The surface covered by this binder was assembled from helices, strands and loops of the target, a DUF3168 domain-containing protein from Flavobacteriaceae. It mixed aromatic side chains with acidic and other polar groups, and included residues from both ends of the chain.

Target sequence: MIVDYTDQFATTVLGYKFQYGAAHWQNLLDANDDTHLSFADKMKYLLFLWHDEEDKLNEYGATEGYTYTGELLLMVRSKLSDESQETKYNDAVKYLKSEASKVLDGFINCDGYRVMRWKKIEVYDEFDTNMDGLKIQFTIEFKEQ

Starting minibinder, 67 residues: GKTLEELLEEARAEQKRVRKEIREVKKRGGSEEDKEILKALQKRFIKLHILIYLLMQAIREEEAANQ

Structure prediction before any mutation:
Amino acid sequence: MIVDYTDQFATTVLGYKFQYGAAHWQNLLDANDDTHLSFADKMKYLLFLWHDEEDKLNEYGATEGYTYTGELLLMVRSKLSDESQETKYNDAVKYLKSEASKVLDGFINCDGYRVMRWKKIEVYDEFDTNMDGLKIQFTIEFKEQ
Amino acid sequence: GKTLEELLEEARAEQKRVRKEIREVKKRGGSEEDKEILKALQKRFIKLHILIYLLMQAIREEEAANQ
């Protein structure tokens, strides 16, 4: 359920493109090249790379909740790789920190979820497609009731 | 009409009912009909999560505007 929730929140509330997993993820990218656009006008891509789900069981063996650990990748397309890392940071990656906060808000402000870890790691030139962004390492608890 | 807080309370109550239905359907042994019912309930649960999020945001915006 956390994957489906993240998909629906990202696509319907934030307007991002979303995919679970990294396999064949390049199919998510449109042919349209928005690398020349300002950050505000760029498409944002959210990959839900993987997650582990740990059941919290009561004494009768019924699930009372879950602990989710995993990684997200939040990226935009950037200009050719001959740009400096400093330029890529100033033009895009620093603003993605605010976008990551919007994703975080989807869990913080949602009943039953409690975010225990939200670590943002800058990544540059991912996937041979000149994508720059943030890898987000998370731990999220979901409590039933 | 209803206030935002009343709508939020109703959405939370409906989500609890949907969660109970999910647990009940899971106990029934997983016929093909039960699997389809479970899928529909899970979709409804997620829609209610998003509705609850949007209502909480609207309440915060209303509170900020009144300060």

All structures and binding outcomes described here were computed predictions, and none was measured.

Helix 2 of the starting binder supplied most of the interface. Its F45 lay against target M1 and F142, I46 and I50 covered target Y5 and Q8, and H49 met target Y5, C110 and Y113. Farther along, Y53, M56 and R60 gathered around target N109. From helix 1, R12 formed a salt bridge with target D111, and R19 touched target E144. Each mutant was made from, and compared with, the best design so far, called the incumbent. All edits were to the binder.

The first mutant, Y53T, gave a predicted loss. The tyrosine had rested against target F9, D105, G106 and N109, a span that a short, branched threonine probably could not cover. The mutant could not be placed reliably on the target, so its contacts were unknown.

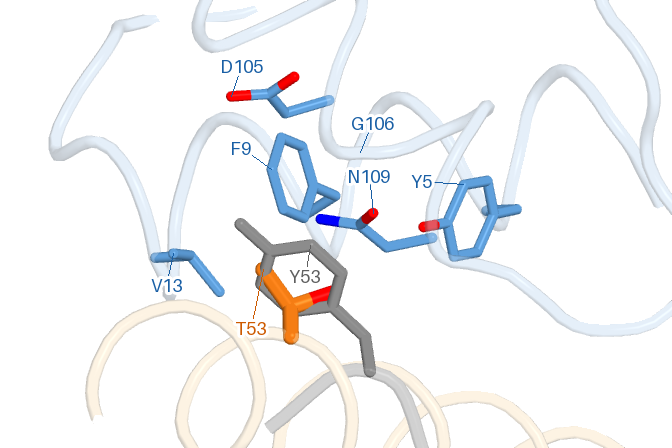
Y53T near target F9, D105, G106 and N109, with the old side chain in gray, the new one in orange and target residues in blue. Dashes in these pictures mark polar contacts in a single prediction; the text counts only contacts that most of the models share.

R19K left the score about level. Lysine preserved the positive charge of the arginine that had touched target E144, which may explain the tolerance, although no dependable model of the complex emerged. The starting design remained the incumbent.

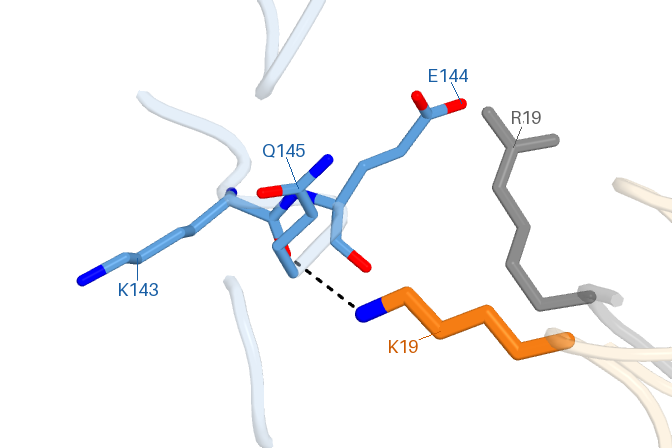
R19K beside target K143, E144 and Q145.

H49Q produced a large predicted gain. Glutamine kept the histidine's contacts with target Y5 and C110 and gave up Y113. Elsewhere, binder I50 reached target F9, binder I52 met target D111, and binder Y53 formed a hydrogen bond to target D105. Exchanging a rigid ring for a flexible amide may have let the helix settle more closely. This mutant became the incumbent.

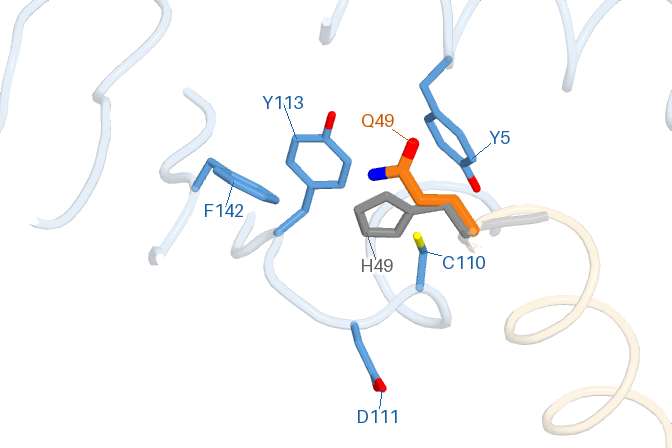
H49Q among target Y5, C110, D111 and Y113.

The double mutant R12A and Y53I was far inferior by the score. Alanine could not reproduce the salt bridge to target D111, and isoleucine lacked both the ring that had lain against target F9 and the hydroxyl suited to bonding with D105. Either change could have been costly, but the mutant had no trustworthy pose and the two effects could not be separated.

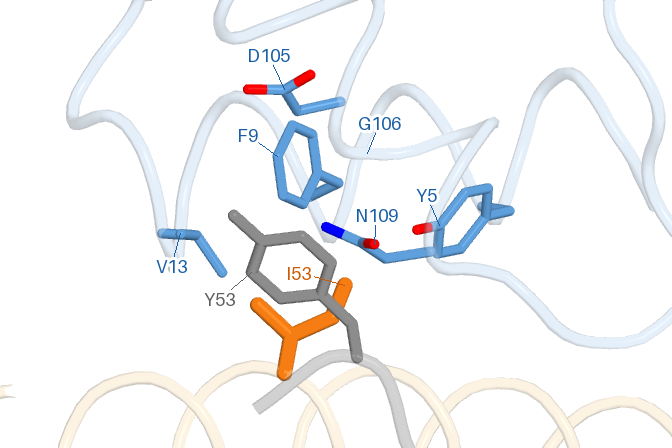
Y53I near target F9, D105, G106 and N109.

Combining Q49Y with M56L led to a large predicted loss. In the incumbent, Q49 touched target Y5 and C110, and M56 touched target N109; the placement of their replacements was uncertain. A bulky ring at position 49 may have undone the benefit of removing histidine, though the leucine could also have been responsible.

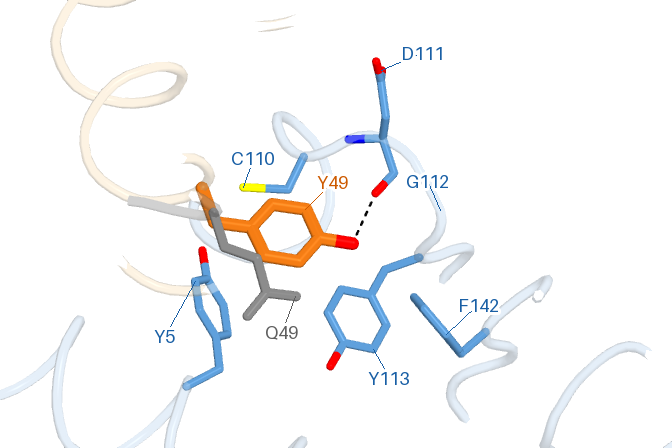
Q49Y among target Y5, C110, D111 and Y113.

K35A made no appreciable difference to the score. Although this position lay on helix 2, neither lysine nor alanine made a persistent contact with the target, consistent with a site outside the interface. The edit was not retained.

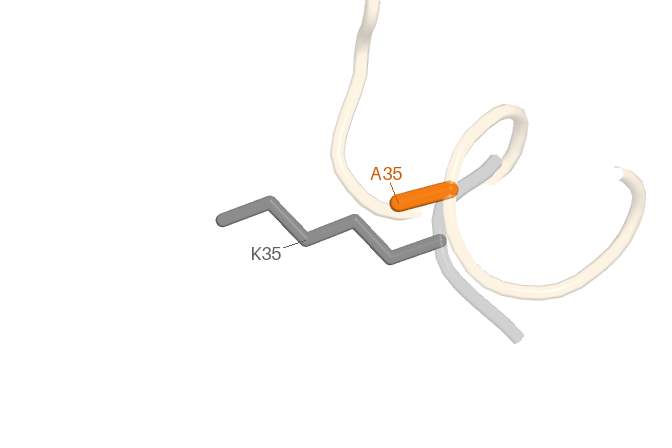
K35A, with no target residue close enough to be drawn.

A mutant carrying R19M and I46V was superior by the score. Arginine 19 had only grazed target E144 and Q145 in the incumbent, whereas methionine lay against F142 and E144. Valine at position 46 kept the isoleucine's partners, target D4, Y5 and Q8. The new nonpolar contact with an aromatic ring offered a plausible explanation, but neither edit was tested alone. Both joined H49Q in the incumbent.

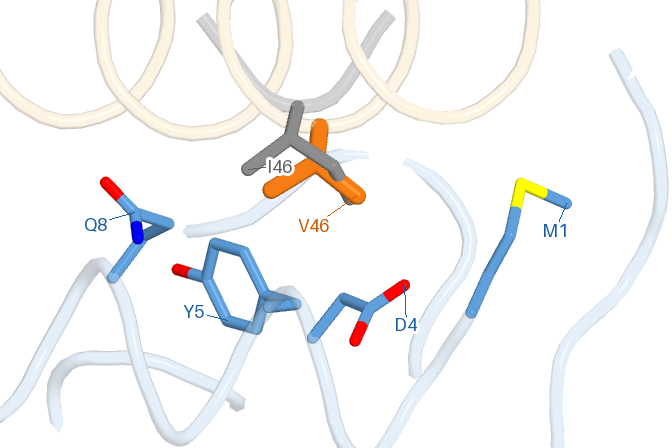
I46V beside target M1, D4, Y5 and Q8.

F45W brought a predicted gain and was carried forward. Tryptophan touched the same target residues as phenylalanine, M1 and F142, and its broader ring presumably covered them more fully. Along the helix, binder Q49 acquired a hydrogen bond to the backbone of target D111, and binder M56 reached target C110, suggesting a small adjustment in how the helix sat.

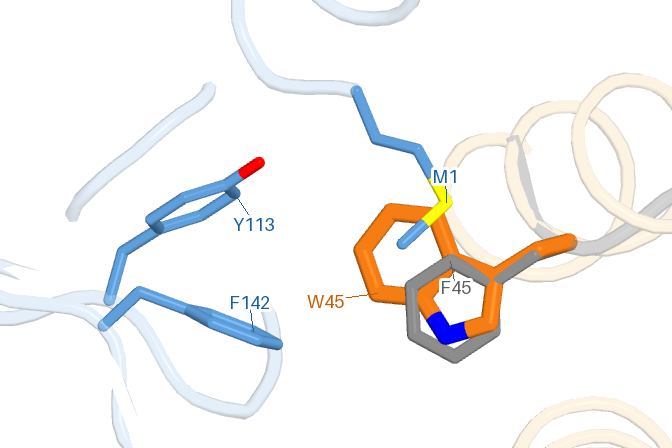
F45W near target M1, Y113 and F142.

At the same position, W45L caused a large predicted loss. Leucine still touched target M1 but no longer reached F142. Also lost were the salt bridge from binder R23 to target E144, the contact of binder Q42 with target M1, and the hydrogen bond from binder Q49 to target D111. Taken together, leucine, phenylalanine and tryptophan suggested that this site favored a broad aromatic face.

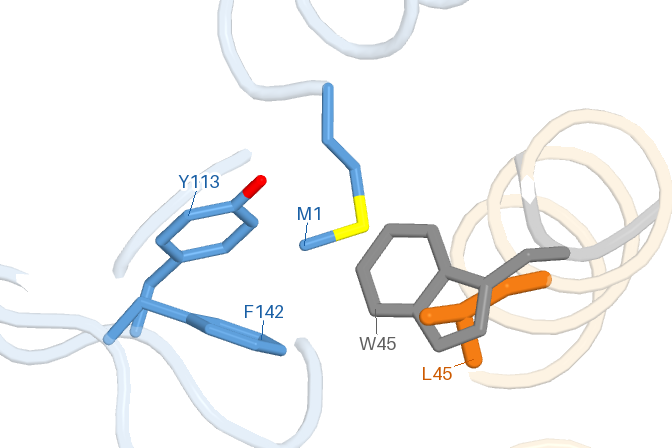
W45L near target M1, Y113 and F142.

By the score, Q49M was inferior to the incumbent. Methionine retained contact with target Y5 and C110 and added Y113, but the hydrogen bond to the D111 backbone disappeared. The polar amide appeared to be worth more than the extra packing. Histidine had also touched target Y113, and it too had fared worse than glutamine.

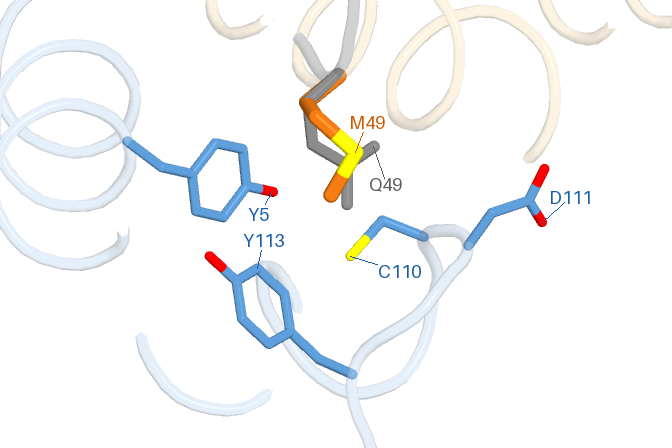
Q49M among target Y5, C110, D111 and Y113.

I52Y resulted in a large predicted loss. Isoleucine had only brushed target D111, while tyrosine pressed against N109, C110 and D111. At the same time, binder M56 lost its contacts with target N109 and C110, and binder Y53 lost its hydrogen bond to target D105. The larger side chain seemed to have made its own contacts by crowding out those of its neighbors.

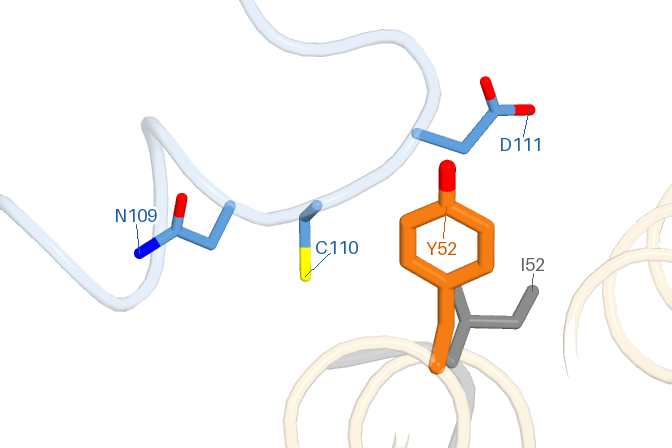
I52Y beside target N109, C110 and D111.

On helix 1, K16Q was roughly equal to the incumbent by the score. Lysine had rested against Q145, the target's terminal residue, and glutamine made only a glancing contact there. That interaction apparently contributed little, and the incumbent was kept.

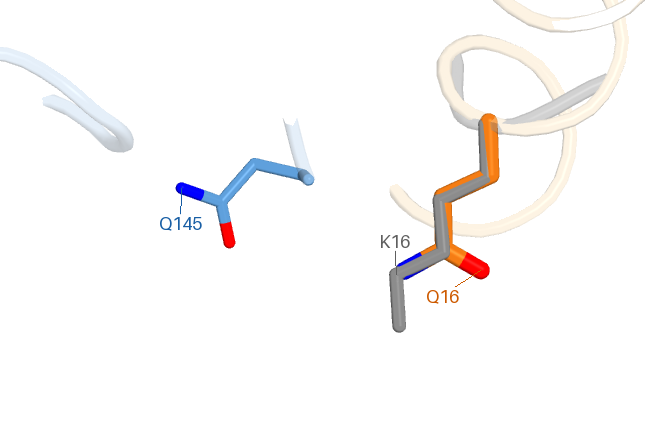
K16Q beside target Q145.

Q42A yielded neither a clear predicted gain nor a loss. Alanine still touched target M1, as glutamine had, so the long polar side chain seemed dispensable. Binder M19 lost its contact with target F142 without evident cost, a reason for caution in crediting the earlier gain to that contact. The edit was not adopted.

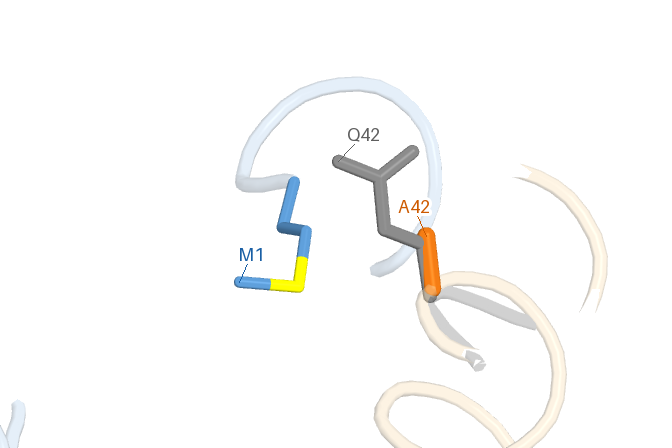
Q42A beside target M1.

Together, K16N and I52V were far inferior by the score. Asparagine only skimmed target Q145, where lysine had packed, and valine lost the isoleucine's faint contact with target D111. These small changes did not explain so large an effect. The tolerance of K16Q cast some suspicion on I52V, but asparagine is less favorable in helices than glutamine, so neither edit could be cleared.

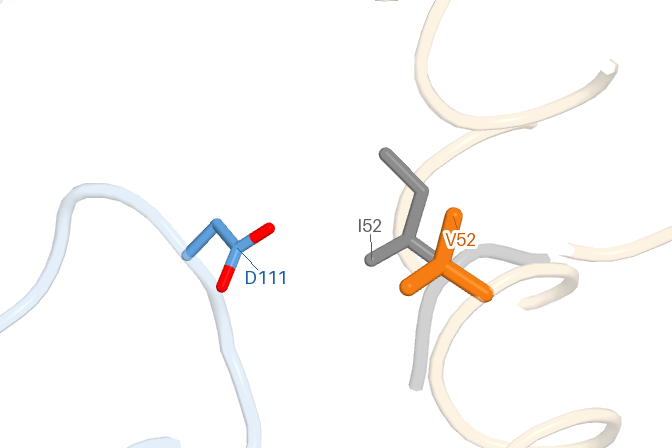
I52V beside target D111.

The pairing of R12S and R23Y gave a large predicted loss. The arginines had formed salt bridges with target D111 and E144, respectively. Serine made no lasting contact, and tyrosine lay against target Y66 instead. On helix 2, Y53 gained a contact with target V13 but lost its hydrogen bond to D105, Q49 lost its bond to the target D111 backbone, and M56 parted from target C110. One or both salt bridges may have helped hold the whole binder in position.

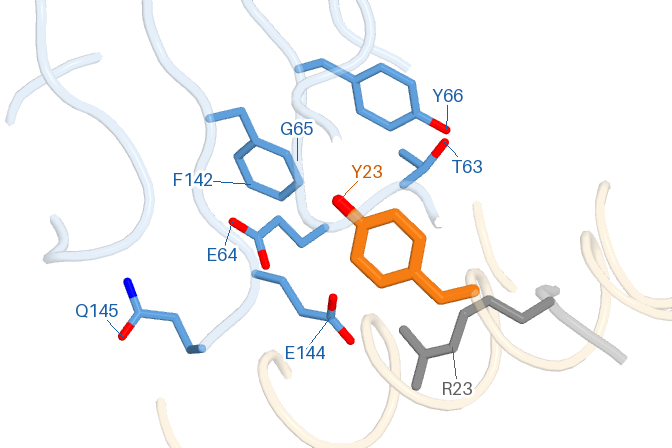
R23Y near target Y66, F142 and E144.

Y53L proved far inferior by the score. Leucine kept target F9 and N109 and added Y5, but gave up G106 and D105, including the hydrogen bond. Binder Q49 also lost its bond to target D111. On helix 1, K26 replaced R23 as the partner of target E144 and bonded to target Y66, while M19 replaced K16 against target Q145. As with threonine and isoleucine, a side chain without the tyrosine's reach and polar tip appeared unable to fill its role.

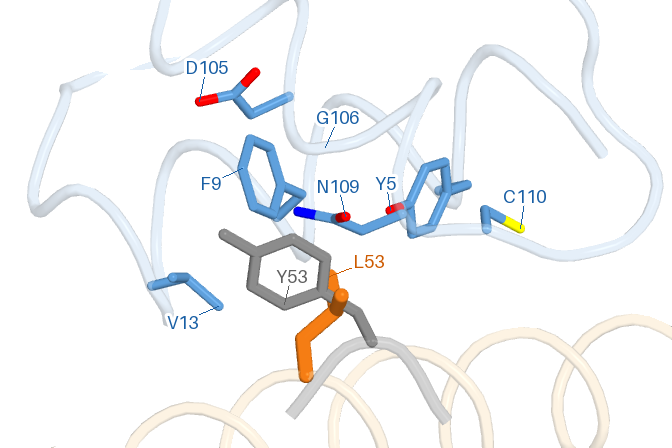
Y53L among target Y5, F9, D105, G106 and N109.

The best design overall carried R19M, F45W, I46V and H49Q. It was far superior to the starting design by the score, and its interface was predicted with confidence.

Final sequence: GKTLEELLEEARAEQKRVMKEIREVKKRGGSEEDKEILKALQKRWVKLQILIYLLMQAIREEEAANQ

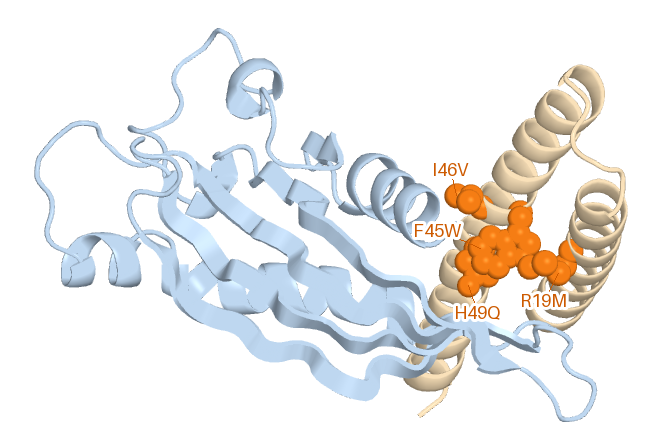
The final complex, with the target in pale blue, the binder in pale orange and the side chains that differ from the start as orange spheres.

For this target, the predictions favored an interface carried by binder positions 45, 49 and 53 on one face of helix 2. Position 45 did best with a large aromatic side chain across target M1 and F142. Position 49 favored glutamine, which could lie against target Y5 and C110 while bonding to the D111 backbone. Position 53 favored tyrosine, which joined packing against target F9 to a hydrogen bond with D105. Around them, the nonpolar binder residues V46, I50 and M56 extended the covered surface. Helix 1 contributed arginines at 12 and 23, opposite target D111 and E144, and methionine at 19, although none of these three was isolated as a cause of a gain or loss.

Binder positions 16, 35 and 42 tolerated the single edits tried. The predictions disfavored smaller, nonaromatic side chains at 45 and 53, histidine or methionine at 49, a bulky ring in place of isoleucine at 52, and the joint replacement of the two salt-bridging arginines. Added packing did not pay at 49 or 52 when it came at the expense of an existing hydrogen bond.